# A nanobody against bacterial acylphosphatase

The nanobody covered a patch of bacterial acylphosphatase where a helix runs through a loop into a strand, with a second loop alongside. All structures and binding outcomes described here were predicted by computer, and none was measured.

Target sequence: MDLKVRKHIYFYGRVQGVGFRYYAVQKAGQLGLAGWVRNRYDGSVEMEVEGAETDIDQMILFLQNRTYIWIEDMRVKSMSLEGEYGFYEREDE

Starting nanobody: QLQLVESGGGLVQAGGSMRLSCAASRNSPLNVAGWHRQAPGKQRELVAKITRILTSYADSVKGRFTISRDNTKNTVYLQMNSLKVEDTAVYYCAAFDSSTLEVYWGQGTQVTVSS

Backbone model:
Amino acid sequence: MDLKVRKHIYFYGRVQGVGFRYYAVQKAGQLGLAGWVRNRYDGSVEMEVEGAETDIDQMILFLQNRTYIWIEDMRVKSMSLEGEYGFYEREDE
Amino acid sequence: QLQLVESGGGLVQAGGSMRLSCAASRNSPLNVAGWHRQAPGKQRELVAKITRILTSYADSVKGRFTISRDNTKNTVYLQMNSLKVEDTAVYYCAAFDSSTLEVYWGQGTQVTVSS
């Protein structure tokens, strides 16, 4: 049984201006994940993502494997499911 | 400015092993670092990356290559086993410096795998 989770994640490092949001939307769509991604004023990228935990992990590894994305650290918090569909860019903070 | 010095490249027979090293020129921890390679006529590709929390590998090298780090020596390693002719490339070390938000690259070391 694939347990669904929802996570709130901040990504730190060289994560803006390097295609992060584009790749996140593409890979999340491929994996059937729901949620959103946006840039923050402090240079981090903020995400909420919902789906199977193994698929969320696959998306994160996919992002780490981009040549120009350099994830230094992540802050992850579990949250309640929202049951939404689709994964999209949200307006910047 | 951070300078990275690669070593360990050279000529090796297919099936053999080789270890590359990448040392920082000053006492700077290499918490986020990686290896890339570029074969003639091809685009530079990621080989392996290490961060504070993750290691990752290109599919073509999984199970054969291992990235590791020794921050007491400010050095990142790439252990390459079961080498193939298609592993022939210039290998580049790269590291992210969180204080400058810049990525620094070494000048590269040639690895040549002969059949």

Numbering is sequential along each chain and follows no antibody scheme. Each trial made substitutions in the template, the best design so far, and was judged against it.

## CDR2 along the target's helix and strand

Trial 1 made K49M. The binder's Lys49 had hydrogen-bonded to the target backbone at Gln64, Arg66 and Ile69 and rested against Trp70. The modelled interface deteriorated, and no reliable pose emerged. Methionine has a similar reach but no amino group, so losing the hydrogen bonds was the likely cost.

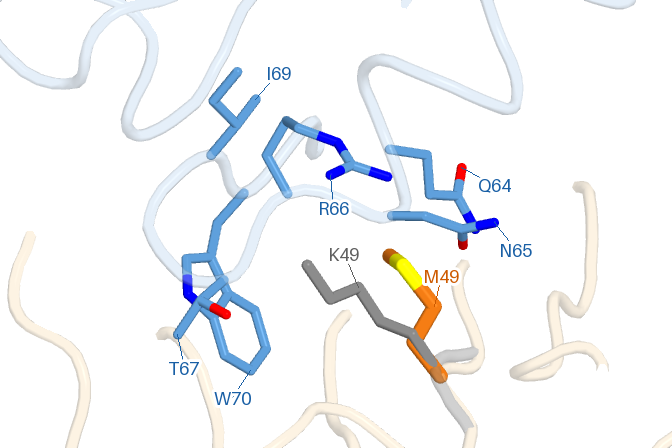
K49M overlaid on the template's pose, with the old side chain gray, the new one orange, and target residues including Gln64, Arg66, Ile69 and Trp70 blue. The close-ups each come from a single predicted structure, whose polar contacts are dashed; the discussion ignores those that don't recur across predictions.

Trial 2, S56G, removed a side chain that hydrogen-bonded to the target's Gln64 and Asn65. The predicted interface deteriorated, leaving the binder's placement uncertain. The serine hydroxyl probably helped secure it to the helix.

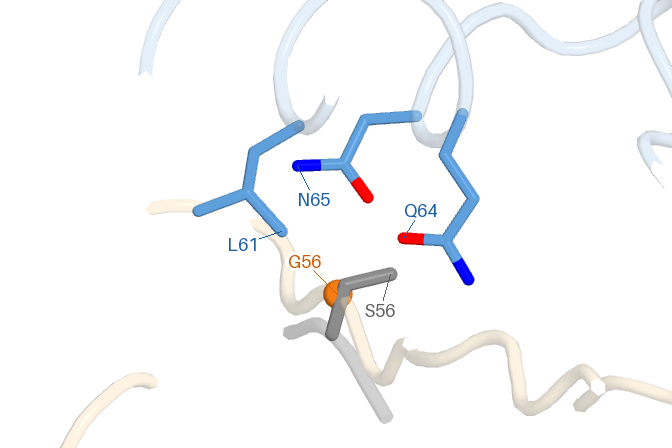
S56G beside target Leu61, Gln64 and Asn65.

In trial 3, S56Q/F96Y changed the same serine along with CDR3's Phe96, which lay against target Gly13, Arg14, Trp70 and Glu72. The modelled interface deteriorated. With no dependable pose, neither of the larger side chains could be singled out.

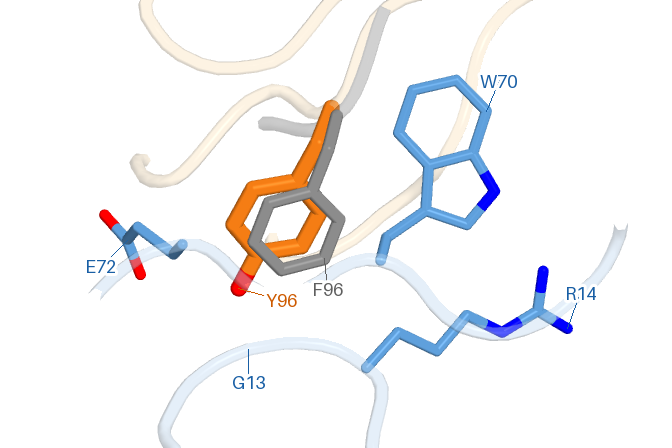
F96Y overlaid on the template's pose near target Gly13, Arg14, Trp70 and Glu72.

Trial 4 introduced T51Y where threonine had only grazed the target's Gln64 and Ile71. The interface deteriorated in the model, which found no convincing arrangement. There may have been too little room for a ring.

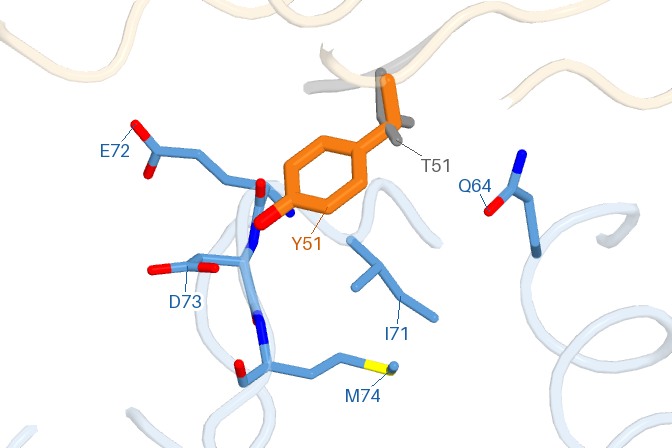
T51Y overlaid on the template's pose near target Gln64, Ile71 and Glu72.

Trial 5, T51S/I53V, altered that threonine and the binder's Ile53, which touched target Met74. The modelled interface improved greatly, and this variant became the template. Ser51 hydrogen-bonded to the target's Ile71 backbone, while Val53 met both Asp73 and Met74. The binder's Leu54 also reached target Ile60 and Ile71, and Lys49 settled against Gln64, although Phe96 left Glu72. Trimming a carbon from each side chain may have let CDR2 sit closer, but their separate contributions were unknown.

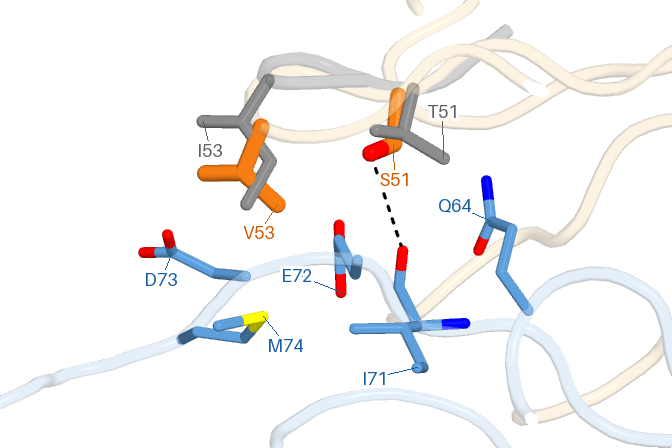
T51S/I53V with target Gln64 and Ile71 through Met74.

## Around the target's Trp70 and Glu72

Trial 6 placed G34W in CDR1, where glycine had made slight contact with target Trp70. The modelled interface deteriorated sharply and had no trustworthy pose. The bulky new ring probably competed for the space that Trp70 occupied.

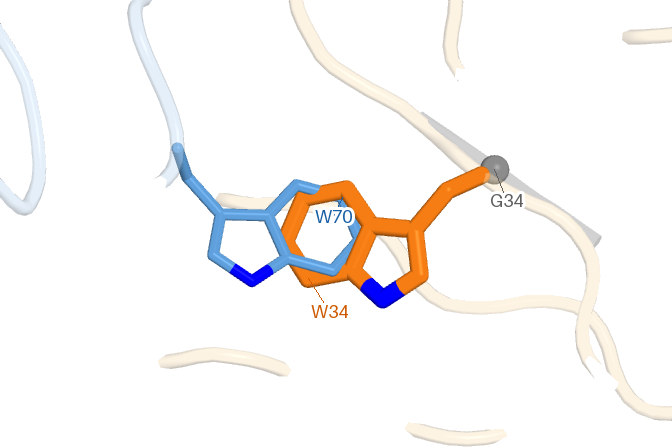
G34W overlaid on the template's pose beside target Trp70.

Trial 7, K49V, replaced the lysine that bonded to the target backbone and leaned on Gln64 and Trp70. A large deterioration of the predicted interface followed, with no clear docking position. Valine, like methionine, cannot donate side-chain hydrogen bonds, which again suggested that the amino group mattered.

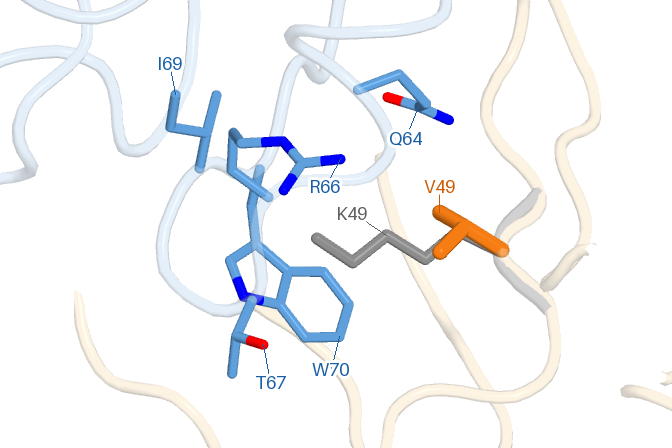
K49V overlaid on the template's pose near target Gln64, Arg66, Ile69 and Trp70.

Trial 8 combined L54Y/Y57I in CDR2. Leu54 had touched target Ile60, Gln64 and Ile71, and the backbone of Tyr57 had hydrogen-bonded to target Asn65. The modelled interface deteriorated. Tyr54 gained a hydrogen bond to the Ile71 backbone but lost Ile60, Ile57 made no lasting contact, and the binder's Val53 parted from Met74. The new bond may not have repaid the lost hydrophobic packing, though either substitution could have been responsible.

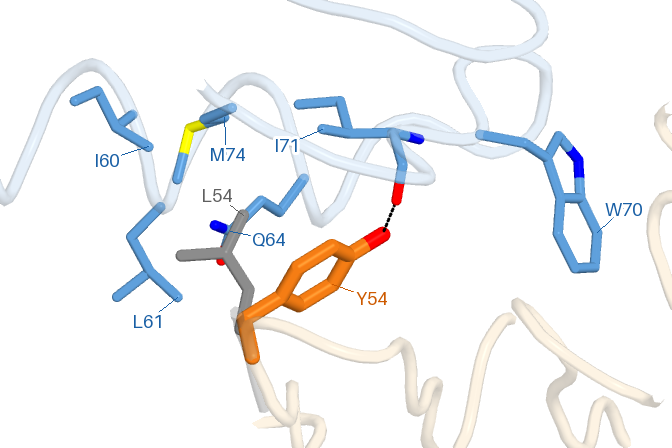
L54Y among target Ile60, Gln64, Ile71 and Met74.

Trial 9, N31L/S98E, changed a CDR1 and a CDR3 residue that each brushed target Glu72. The interface deteriorated markedly in the prediction, and the binder could not be placed with confidence. Repulsion between the new glutamate and Glu72 was plausible, as was a cost from putting leucine beside that charge.

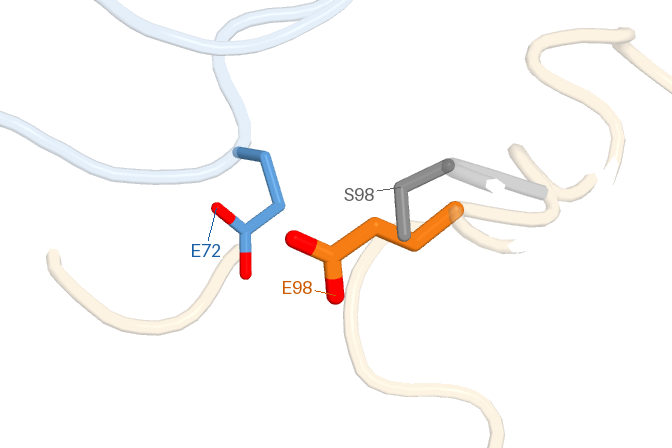
S98E beside target Glu72.

Trial 10 made V32A, shortening a CDR1 side chain that sat against target Trp70 and Glu72. The modelled interface improved, and the substitution joined the template. Ala32 kept only the Glu72 contact, but the binder's Arg52 gained a backbone-to-backbone hydrogen bond with Glu72 and packing against Asp73, while Leu54 reached target Met74. The smaller residue probably allowed CDR2 to lie more snugly along the strand.

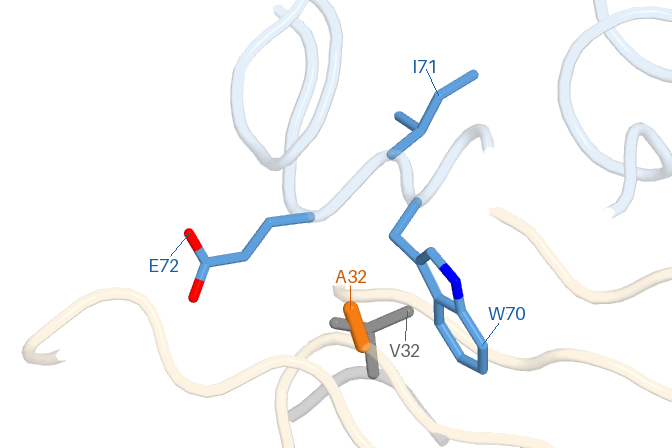
V32A near target Trp70, Ile71 and Glu72.

Trial 11 paired A33L/S56G. Ala33 had lightly touched target Trp70, and Ser56 had bonded to target Gln64 and Asn65. The predicted interface deteriorated severely. Leu33 still only skimmed Trp70, Gly56 lost the hydrogen bonds, and the binder's Arg52 lost its backbone bond to Glu72. This agreed with trial 2, although leucine may have added to the damage.

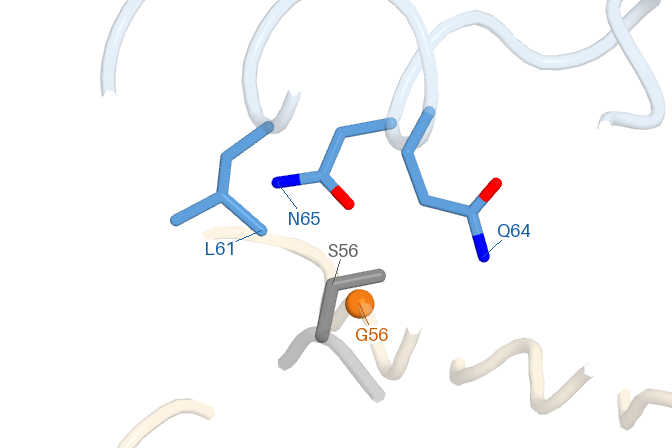
S56G with target Leu61, Gln64 and Asn65.

## The acidic strand and the pocket for Trp70

Trial 12 made R52Y/A94L. Besides its backbone bond, Arg52 had formed a salt bridge with target Asp73, while CDR3's Ala94 had touched target Trp70. The modelled interface deteriorated. Tyr52 kept the backbone bond and lay against Glu72 and Asp73 without a salt bridge. Leu94 still met Trp70, but the binder's framework residue His36 no longer did. Lost charge pairing or crowding of the tryptophan could have explained the result.

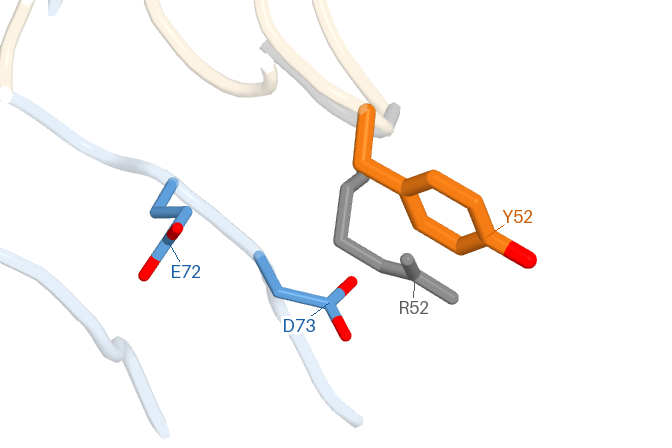
R52Y beside target Glu72 and Asp73.

In trial 13, V53W/A94M enlarged the same alanine and the valine that contacted target Asp73 and Met74. The interface deteriorated in the model, even though Trp53 kept those contacts and added hydrogen bonds to Asp73 and the Met74 backbone. Met94 touched Trp70, while the binder's His36 lost Trp70 and its Ser51 lost Glu72. The extra bulk perhaps disturbed the surrounding fit.

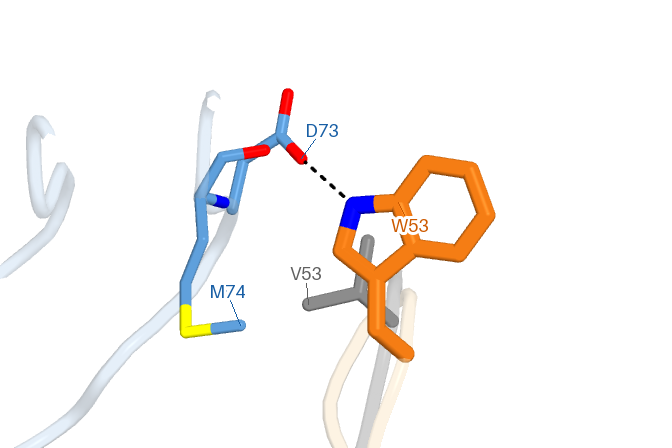
V53W beside target Asp73 and Met74.

Trial 14, G34D/F96L, replaced the glycine at the edge of target Trp70 and the phenylalanine spanning target Gly13, Arg14 and Trp70. Deterioration of the modelled interface followed. Asp34 pressed against Trp70, and Leu96 kept the ring's partners and added Glu72. However, the binder's Lys49 lost its bonds to Gln64 and Arg66, and His36 lost Trp70. An acid in this pocket may have diverted the lysine, although its effect was not isolated.

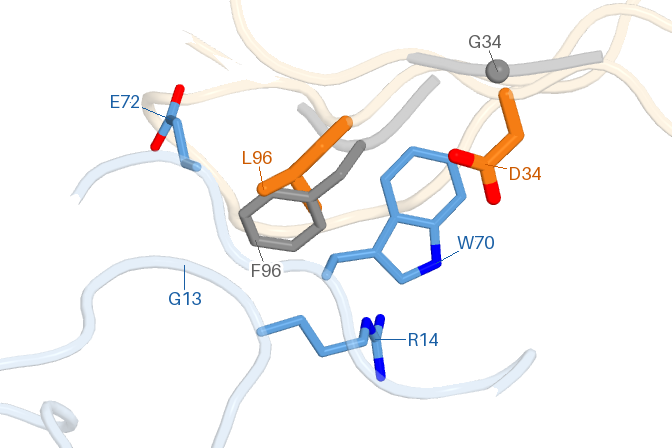
G34D/F96L with target Gly13, Arg14, Trp70 and Glu72.

Trial 15, R52K/V103F, exchanged the arginine paired with target Asp73 and a CDR3 valine touching target Arg14 and Trp70. The predicted interface deteriorated greatly. Lys52 preserved the salt bridge and Phe103 kept the valine's partners, but the backbone bond to Glu72 disappeared. The binder's Ala32, His36 and Leu54 also lost target Glu72, Trp70 and Met74, respectively. Keeping the charge was apparently insufficient, with either substitution a possible cause of the shift.

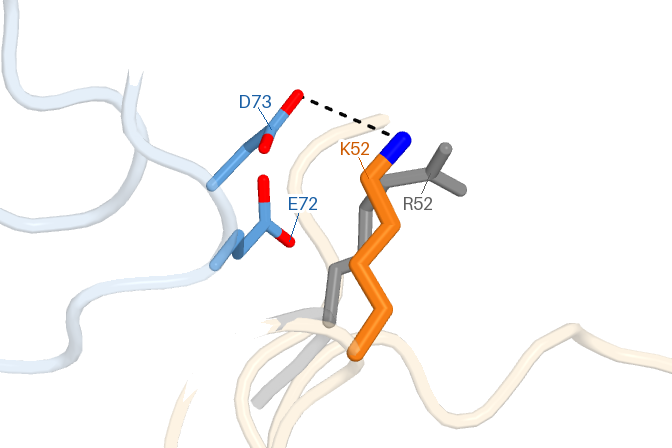
R52K beside target Glu72 and Asp73.

## The polar end of the helix

Trial 16 made S56L at the serine that hydrogen-bonded to target Gln64 and Asn65. The modelled interface deteriorated. Leu56 touched both residues without bonding to them, while the binder's His36 and Leu54 lost target Trp70 and Met74, respectively. Nonpolar contact seemed a poor replacement for a hydroxyl beside these amides.

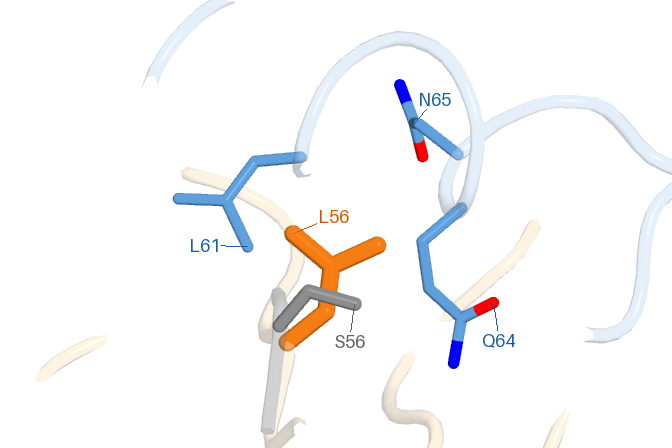
S56L near target Leu61, Gln64 and Asn65.

## What this surface wants from a binder

The best design was that of trial 10, carrying V32A/T51S/I53V. Its modelled interface improved greatly over the start and was predicted with moderate confidence.

Final nanobody: QLQLVESGGGLVQAGGSMRLSCAASRNSPLNAAGWHRQAPGKQRELVAKISRVLTSYADSVKGRFTISRDNTKNTVYLQMNSLKVEDTAVYYCAAFDSSTLEVYWGQGTQVTVSS

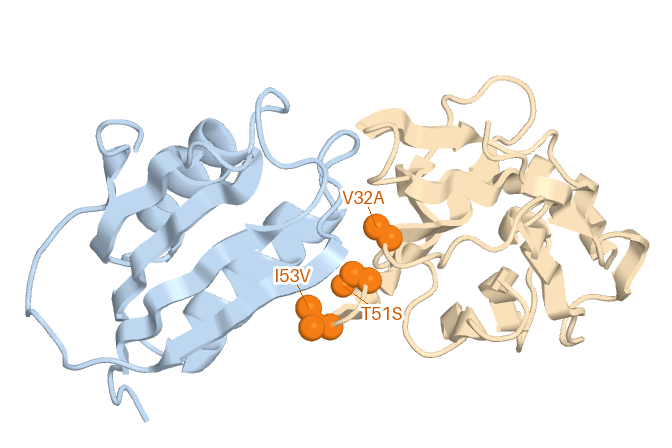
The final complex, with the target pale blue, the binder pale orange and the V32A/T51S/I53V side chains as orange spheres.

The predictions favored specific polar anchors in CDR2: Lys49 for the target backbone at Gln64, Arg66 and Ile69, Ser56 for target Gln64 and Asn65, and Arg52 for the target's Glu72 backbone and Asp73 charge. Beside them, the binder's aliphatic Val53 and Leu54 together covered target Ile60, Ile71 and Met74. Small side chains were favored near the strand, namely alanine at binder position 32 and, tested only as a pair, serine at 51 with valine at 53.

The target's Trp70 was best accommodated by the binder's His36, Lys49, Ala94, Phe96 and Val103, with Gly34 leaving room. The predictions argued against adding bulk around that tryptophan or stripping the hydrogen-bonding groups from binder positions 49 and 56. More tentatively, because the evidence came from paired substitutions, they disfavored acids at 34 and 98 and aromatic rings at 52 through 54.